Mutations in a minibinder against a Streptomyces anti-sigma factor antagonist

The target was an anti-sigma factor antagonist from Streptomyces, or possibly one domain of it: MPQAAQSGTGQADSRAGLADPRGPAPRSELTVRLRAEGDRLVVTVRGDLDLDTEQELRRELRSALARSGEGIDVDLSGVAFCDCSGLNTLLTVRQRALDEAKTVAILALSPAAERVFALTGALPLFTPEASAQAGAPSAADGPDDSENGLRVKIAQLRRAMQTRGPIDTARGILMAAFALDEEEAWDVLVMTSQNTNVKLYLLAQQVVGSIKGAPLPDATQAQLSAAVTHVTAVHGRAGRGE

The starting minibinder had this sequence: MSIMEEYLKFLDEYDDYPEEYKDVIEEIKELVREGKIKIHDDGGSIILEYPPGLVSDLELIIDLFVRFVEKIRERRRR

Modelled complex:
Amino acid sequence: MPQAAQSGTGQADSRAGLADPRGPAPRSELTVRLRAEGDRLVVTVRGDLDLDTEQELRRELRSALARSGEGIDVDLSGVAFCDCSGLNTLLTVRQRALDEAKTVAILALSPAAERVFALTGALPLFTPEASAQAGAPSAADGPDDSENGLRVKIAQLRRAMQTRGPIDTARGILMAAFALDEEEAWDVLVMTSQNTNVKLYLLAQQVVGSIKGAPLPDATQAQLSAAVTHVTAVHGRAGRGE
Amino acid sequence: MSIMEEYLKFLDEYDDYPEEYKDVIEEIKELVREGKIKIHDDGGSIILEYPPGLVSDLELIIDLFVRFVEKIRERRRR
């Protein structure tokens, strides 16, 4: 079945749980290009963002940040593969930037990176507007409402991807992406499966694959978002009373 | 003179670094000569390109790059 209608690469090597960070280890050759623009450095990254490249990417971005005057602008348009490790690295570097009164912005995303940012809702933290506002401490509810919650989501995602099969991994992704507990994430998967008429394990594989660059169909993503809203309203937010 | 040759000359003439960095600067120069670190002028923008893990002191090479770009921009202003 040629699902390559979306991308020319999806059919070739999208084997064995796309989430295997060791598969292309010889291919984890990151390339970094730097360009100075005033007091900012523009960092262009190509290659795979996964567990094998996480520490190298972190070192590169932290070093560029340290040598910038105001922060860095990161171009991820050349990223062929991205999982939660890449996003977690960016969030960690962003926190470091805030501690130094600097900012991190994202200039561009490849389709692979875009899916991770879309599933987690993280992109607004890296827009020029958010970067301009990030210099001031956020007094938002929770531990910096968007940022600290995303760190928890990323940790949950990483654990799920390391421990179990597709359904457990997809639950972890949803927990991280939408601030859901385990029961809520399960209910979202079941509801989405029912509403799209897609078998549960296949939907889970699609959710996992979306982190690795295989986009969810638009209708599936819409149903997923609707399920999150419904489940959140029913389970915890309806009883928030406070 | 190519932008690469200018960068190598800048590294040779840069004497504000602590003596402890001398070996790292020589390492950078060798990598540039080997083509493993690339520096080019792309439409007036100076770009440094390298594979991660090849450079032992990332902060130094980035700092040297920023200073080099400042020097080139200063010269291009007149």

All structures and outcomes described here were computed, and none was measured in an experiment.

The first candidate changed binder Glu59 to Val, and predicted affinity was far lower. From the binder's third helix, the glutamate had rested against target Ser63 and formed a salt bridge with target Arg67. The variant could not be placed reliably, so the cause remained uncertain, although a β-branched side chain such as valine may have suited this helical position poorly.

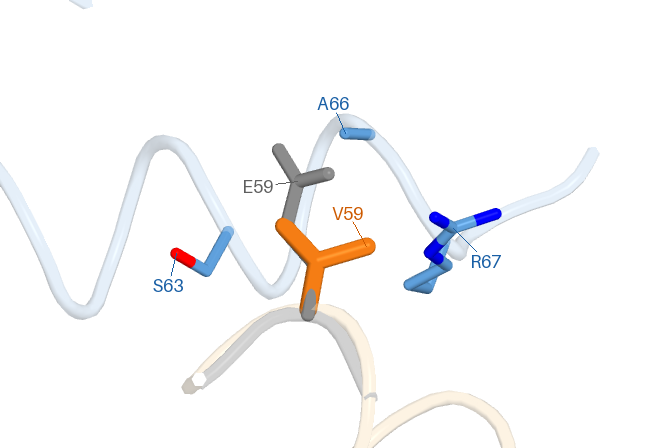
Glu59 to Val, overlaid on the parent's pose near target Ser63, Ala66 and Arg67, with the old side chain gray, the new one orange and target residues blue. These views use one predicted model apiece and draw its polar contacts as dashes; the text goes by what most predictions agree on, which may be fewer bonds.

The modelled grip of the Arg73 to Asn variant neither tightened nor loosened appreciably. A hydrogen bond to the backbone of target Ala36 disappeared, while binder Val69 came to lie against that alanine. The bond appeared dispensable, and the parent sequence was retained.

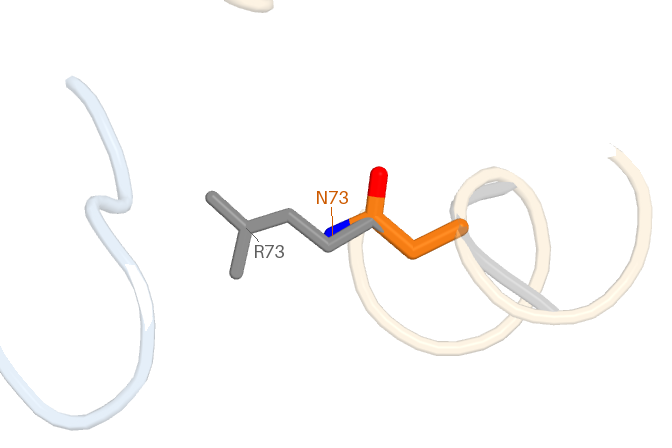
Arg73 to Asn, with no target residue near enough to be drawn.

A binder with Asp63 to Glu was predicted to be comparable to the parent sequence. Aspartate had touched target Arg67, and the longer glutamate formed a salt bridge with it. That pairing brought no evident advantage, and the mutation was not kept.

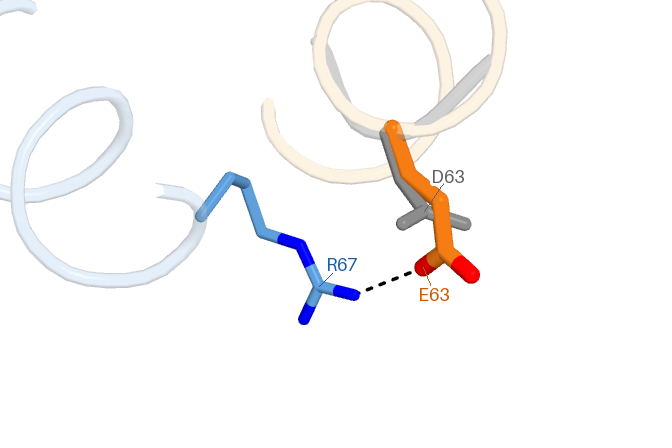
Asp63 to Glu beside target Arg67.

If Ser45 to Glu, Leu58 to Pro and Arg73 to Glu were made together, binding would be expected to improve. On the binder's second strand, Glu45 turned a simple contact with target Arg35 into a salt bridge. Leu58 had touched target Arg59, Glu60 and Ser63, whereas proline reached only Arg59. Position 73 gave up its hydrogen bond to target Ala36, and binder Pro52 lost contact with target Glu56. The new charge pair or the rigidity of proline may have helped, but their contributions could not be separated. This candidate became the parent sequence.

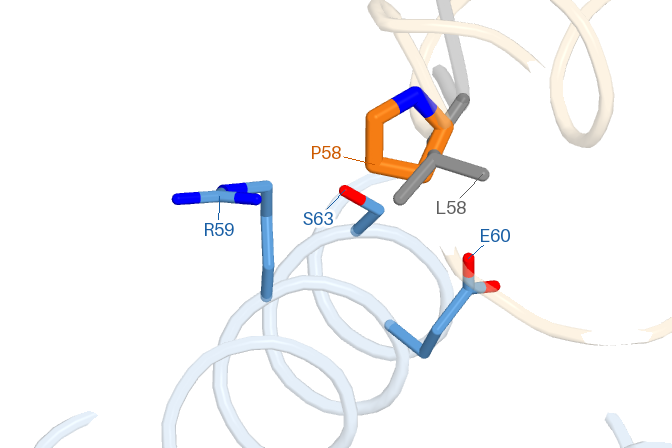
Leu58 to Pro beside target Arg59, Glu60 and Ser63.

Once Phe65 to His was in the sequence, computed affinity fell sharply. The phenyl ring had lain against target Leu34 and Arg35, and no dependable arrangement emerged with histidine. A smaller, more polar ring was probably a poor cover for the leucine and the aliphatic part of the arginine.

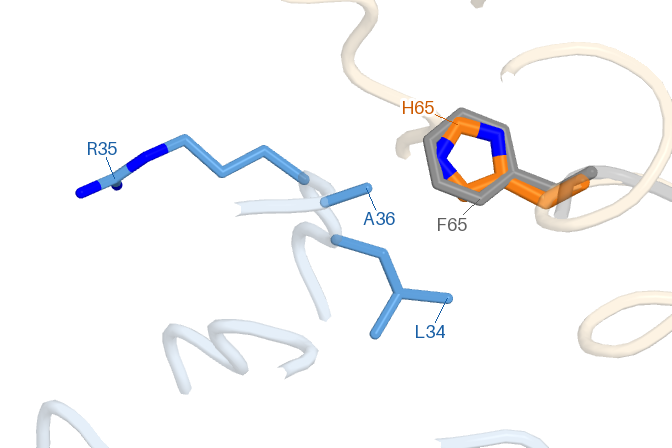
Phe65 to His, overlaid on the parent's pose near target Leu34, Arg35 and Ala36.

With Glu45 to Arg, Pro52 to Arg and Phe65 to Ile, the predicted grip loosened greatly. In the parent sequence, Glu45 had paired with target Arg35, Pro52 had nestled among target Leu30, Thr31, Val32 and Glu60, and Phe65 had covered target Leu34 and Arg35. The variant's placement was uncertain. Charge reversal, a bulkier loop and loss of the aromatic ring were all plausible causes.

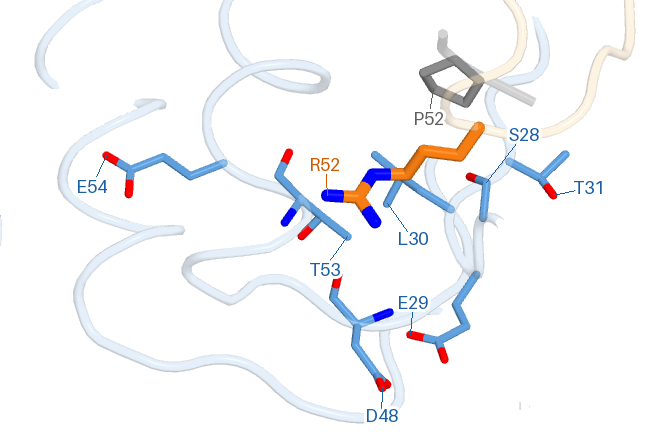
Pro52 to Arg, overlaid on the parent's pose near target residues including Ser28, Glu29, Leu30 and Thr31.

A binder carrying Leu48 to Lys, Glu49 to Gln and Pro52 to Ala was predicted to be far weaker than the parent sequence. Leu48 had contacted target Leu34, Glu49 had lain across target Thr31 and Arg33, and Pro52 had seated the adjoining loop on the target. No trustworthy complex was obtained. The mutations may have disturbed both strand and loop, but none could be blamed individually.

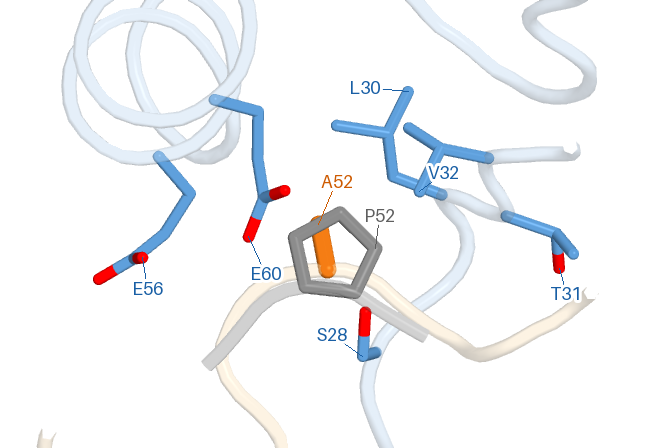
Pro52 to Ala, overlaid on the parent's pose near target residues including Leu30, Thr31, Val32 and Glu60.

If Pro58 to Phe were made, binding would be expected to suffer severely. Proline had sat against target Arg59, and the contacts of phenylalanine could not be assigned with confidence. Since leucine had also been accommodated here, the large, rigid ring may have exceeded the room beside the target helix.

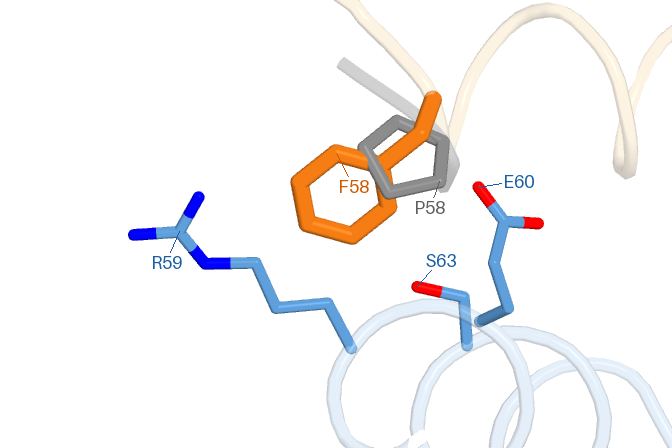
Pro58 to Phe beside target Arg59, Glu60 and Ser63.

Once Pro51 to Lys was introduced, predicted affinity was higher. This loop proline had only grazed target Leu30 and Thr31, whereas lysine reached target Glu29 and formed a salt bridge. Neighboring binder Pro52 also regained contact with target Glu56. The gain probably came from giving a little-used position a complementary charge, perhaps helped by a resettling of the loop. The mutation was carried into the parent sequence.

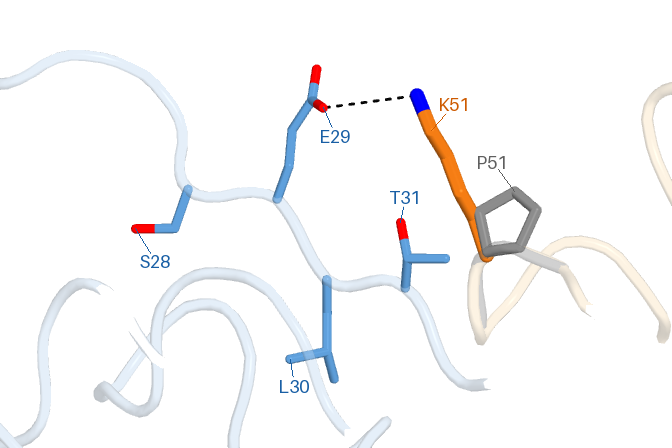
Pro51 to Lys beside target Ser28, Glu29, Leu30 and Thr31.

The modelled grip of the candidate with Glu45 to Lys, Leu48 to Phe and Asp63 to Phe loosened. Lys45 paired with target Glu37 but put a positive charge near target Arg35, the glutamate's former partner. Phe48 preserved the backbone hydrogen bond to target Leu34 without leucine's side-chain packing. Phe63 still touched target Arg67 but could not form a salt bridge. Any of these losses may have contributed.

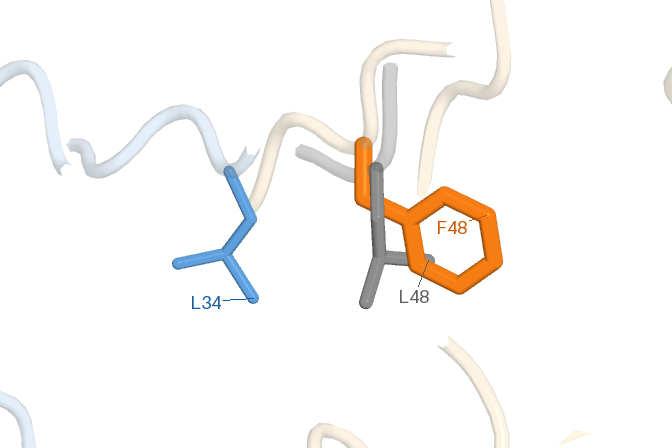
Leu48 to Phe beside target Leu34.

A binder with Glu59 to Phe, Asp63 to Glu and Phe65 to Tyr was computed to be about as strong as the parent sequence. Phe59 lay against target Ser63, Ala66 and Arg67, without the earlier backbone hydrogen bond to Ser63, and Glu63 maintained the salt bridge to target Arg67. Tyr65 preserved the ring's packing and added hydrogen bonds to the backbone of target Leu34 and Ala36. Glutamate was therefore not essential at position 59, at least in this combination. Gains and losses may have cancelled, and the mutations were not adopted.

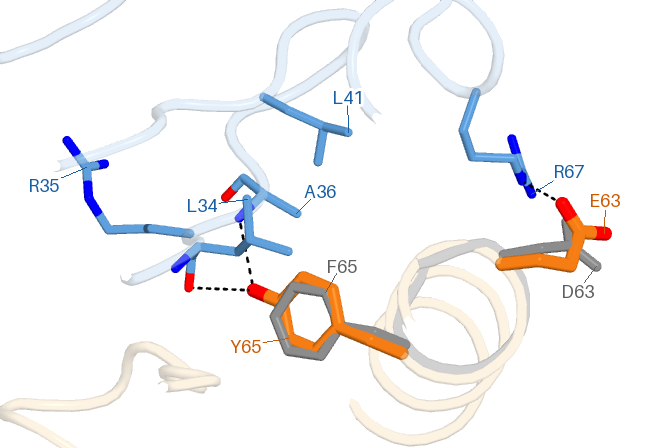
Phe65 to Tyr and Asp63 to Glu with target Leu34, Arg35, Ala36, Leu41 and Arg67.

If Glu45 to Gln were made, predicted binding would be essentially untouched. The salt bridge to target Arg35 gave way to a hydrogen bond with target Glu37, and binder Glu59 lost its backbone hydrogen bond to target Ser63. A neutral polar side chain apparently served as well as an acid near these opposite charges. Glu45 stayed in the parent sequence.

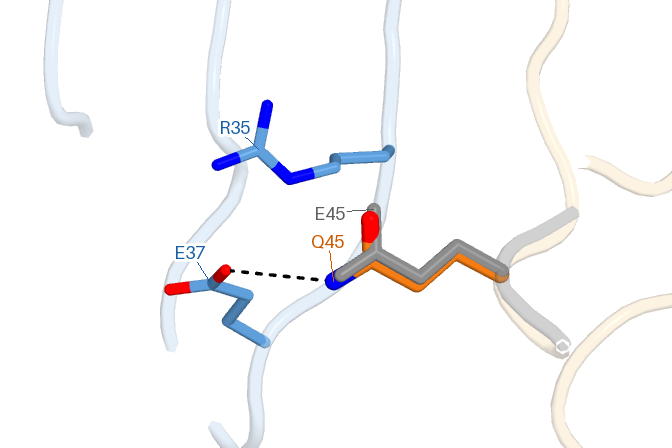
Glu45 to Gln near target Arg35 and Glu37, with the parent overlaid on the variant's pose.

With Leu48 to Arg in the sequence, computed affinity was much lower. Leucine had engaged target Leu34 through both a backbone hydrogen bond and side-chain packing. The variant had no reliable bound position, possibly because a long, charged side chain was ill suited to this nonpolar contact between paired strands.

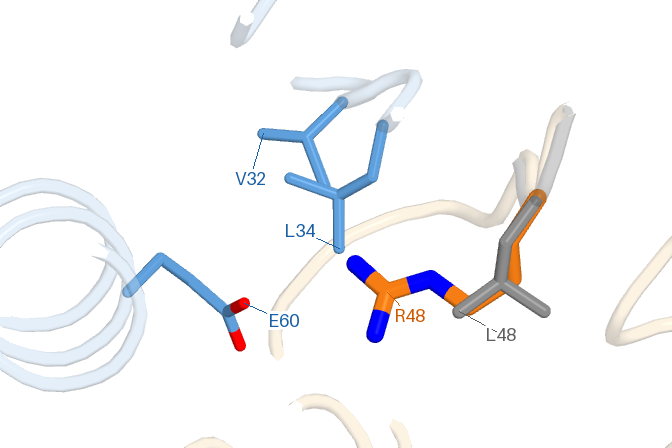
Leu48 to Arg, overlaid on the parent's pose near target Val32, Leu34 and Glu60.

The predicted grip of the Ile47 to Leu variant stayed about the same. Isoleucine had leaned on target Arg33, and leucine touched target Arg35 as well. Either aliphatic shape seemed adequate against these arginines, and isoleucine was retained.

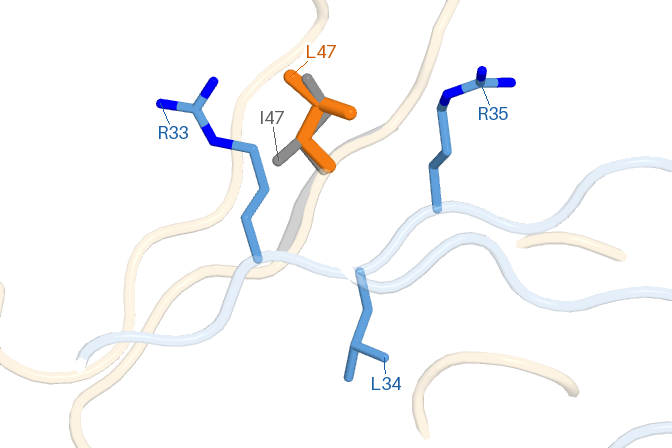
Ile47 to Leu beside target Arg33, Leu34 and Arg35.

A binder with Pro52 to Glu was modelled as far weaker than the parent sequence. Glutamate gained a backbone hydrogen bond with target Leu30 and a salt bridge with target Arg59. However, it lost proline's contacts with target Thr31 and Val32 and brought negative charge close to target Glu56 and Glu60. Lost packing, a more flexible loop and repulsion probably outweighed the new bonds.

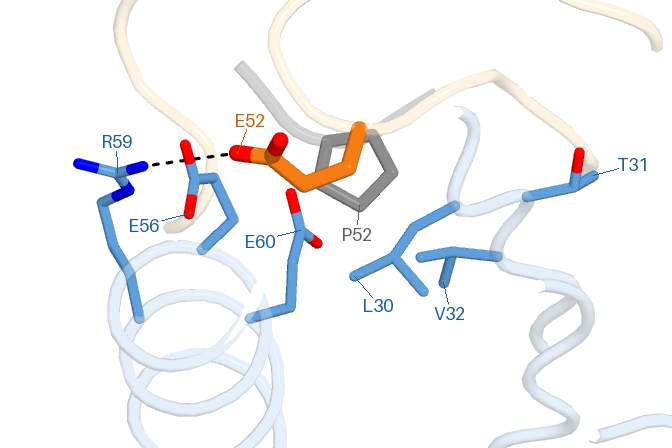
Pro52 to Glu among target Leu30, Thr31, Val32, Glu56, Arg59 and Glu60.

If Leu48 to Gln were made, binding was predicted to be compromised. The backbone hydrogen bond to target Leu34 survived, but the side-chain contact did not. Binder Tyr50 shifted its packing from target Val32 to Leu34, and binder Pro52 left target Thr31. Together with the other replacements at position 48, this suggested that strand pairing worked best with a well-fitting aliphatic side chain.

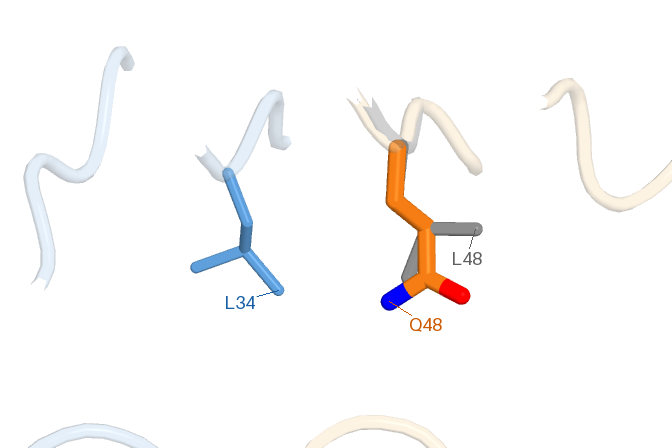
Leu48 to Gln beside target Leu34.

Once Tyr50 to His, Glu59 to Ile and Asp63 to His were in place, predicted affinity dropped steeply. Tyr50 had paired with the backbone of target Val32 and hydrogen-bonded to target Glu60, while the acids had engaged target Ser63 and Arg67. The binder shifted, none of the new residues held a consistent contact, and binder Pro52 parted from target Glu60. Because strand and helix changed together, the loss could not be traced to one mutation.

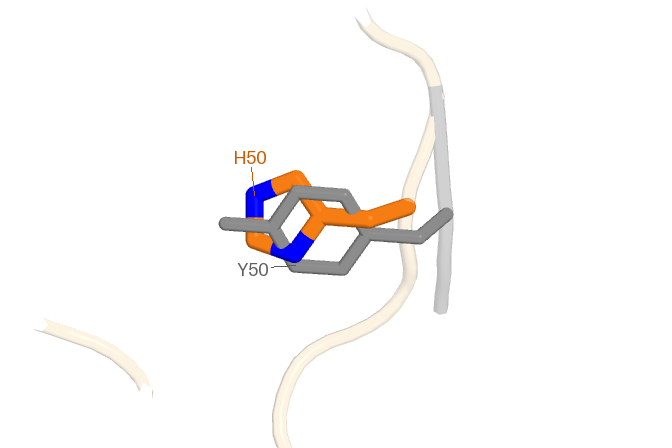
Tyr50 to His, with no target residue near enough to be drawn.

The modelled grip of the Gly53 to Arg variant tightened greatly. Glycine had scarcely reached target Glu56 and Glu60. Arginine formed a salt bridge with target Glu56, lay against target Glu29 and hydrogen-bonded to the backbone of target Ser28, apparently outweighing the nearby positive charge of target Arg27. Elsewhere, binder His40 met target Ile167, and binder Lys38 met target Trp186 while approaching the like charge of target Arg171. Binder Pro52 and Glu59 gave up some contacts. A long cationic side chain seemed well matched to this acidic patch, and the mutation was kept.

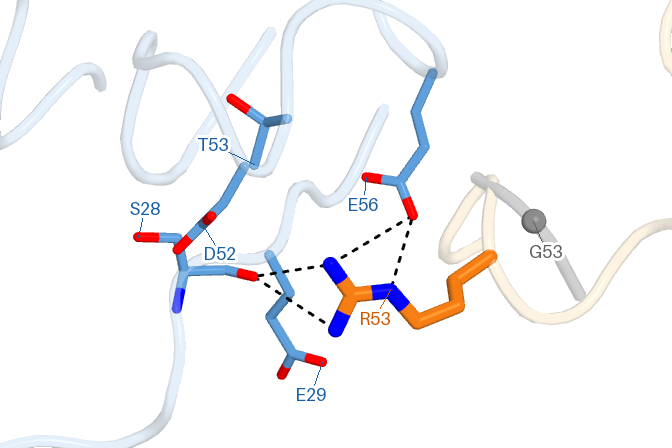
Gly53 to Arg near target Ser28, Glu29, Asp52, Thr53 and Glu56, with the parent overlaid on the variant's pose.

This candidate was the best overall, combining Ser45 to Glu, Pro51 to Lys, Gly53 to Arg, Leu58 to Pro and Arg73 to Glu. It was predicted to bind far better than the starting design, through a confidently modelled interface. Its sequence was: MSIMEEYLKFLDEYDDYPEEYKDVIEEIKELVREGKIKIHDDGGEIILEYKPRLVSDPELIIDLFVRFVEKIEERRRR

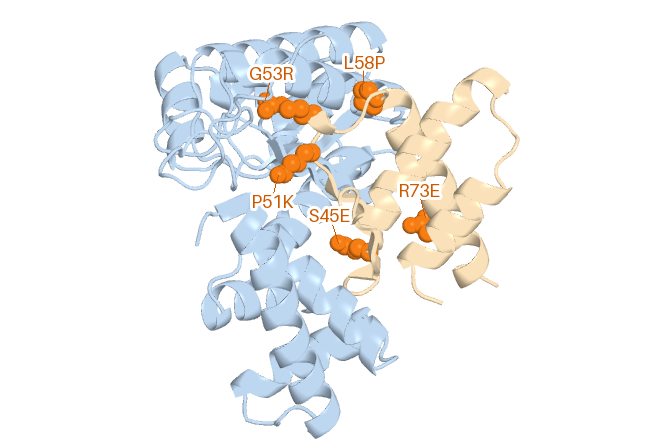
The final complex, with the target pale blue, the binder pale orange and side chains that differ from the start as orange spheres.

The predictions favored a binder strand paired through Leu48 and Tyr50 with the backbone of target Leu34 and Val32. Around it they favored nonpolar packing: leucine at binder position 48, a phenyl ring at 65 and proline at 52, with binder Ile62 lying between target Leu34 and the target helix. The clearest individual gains came from long, positive side chains at loop positions 51 and 53, facing target Glu29 and Glu56. The best design also kept an acid at position 63 opposite target Arg67, while binder positions 45, 47 and 73 tolerated some variation. The predictions disfavored polar or charged residues at binder position 48, an acid at 52, phenylalanine at 58, histidine at 65 and, probably, β-branched side chains at 59.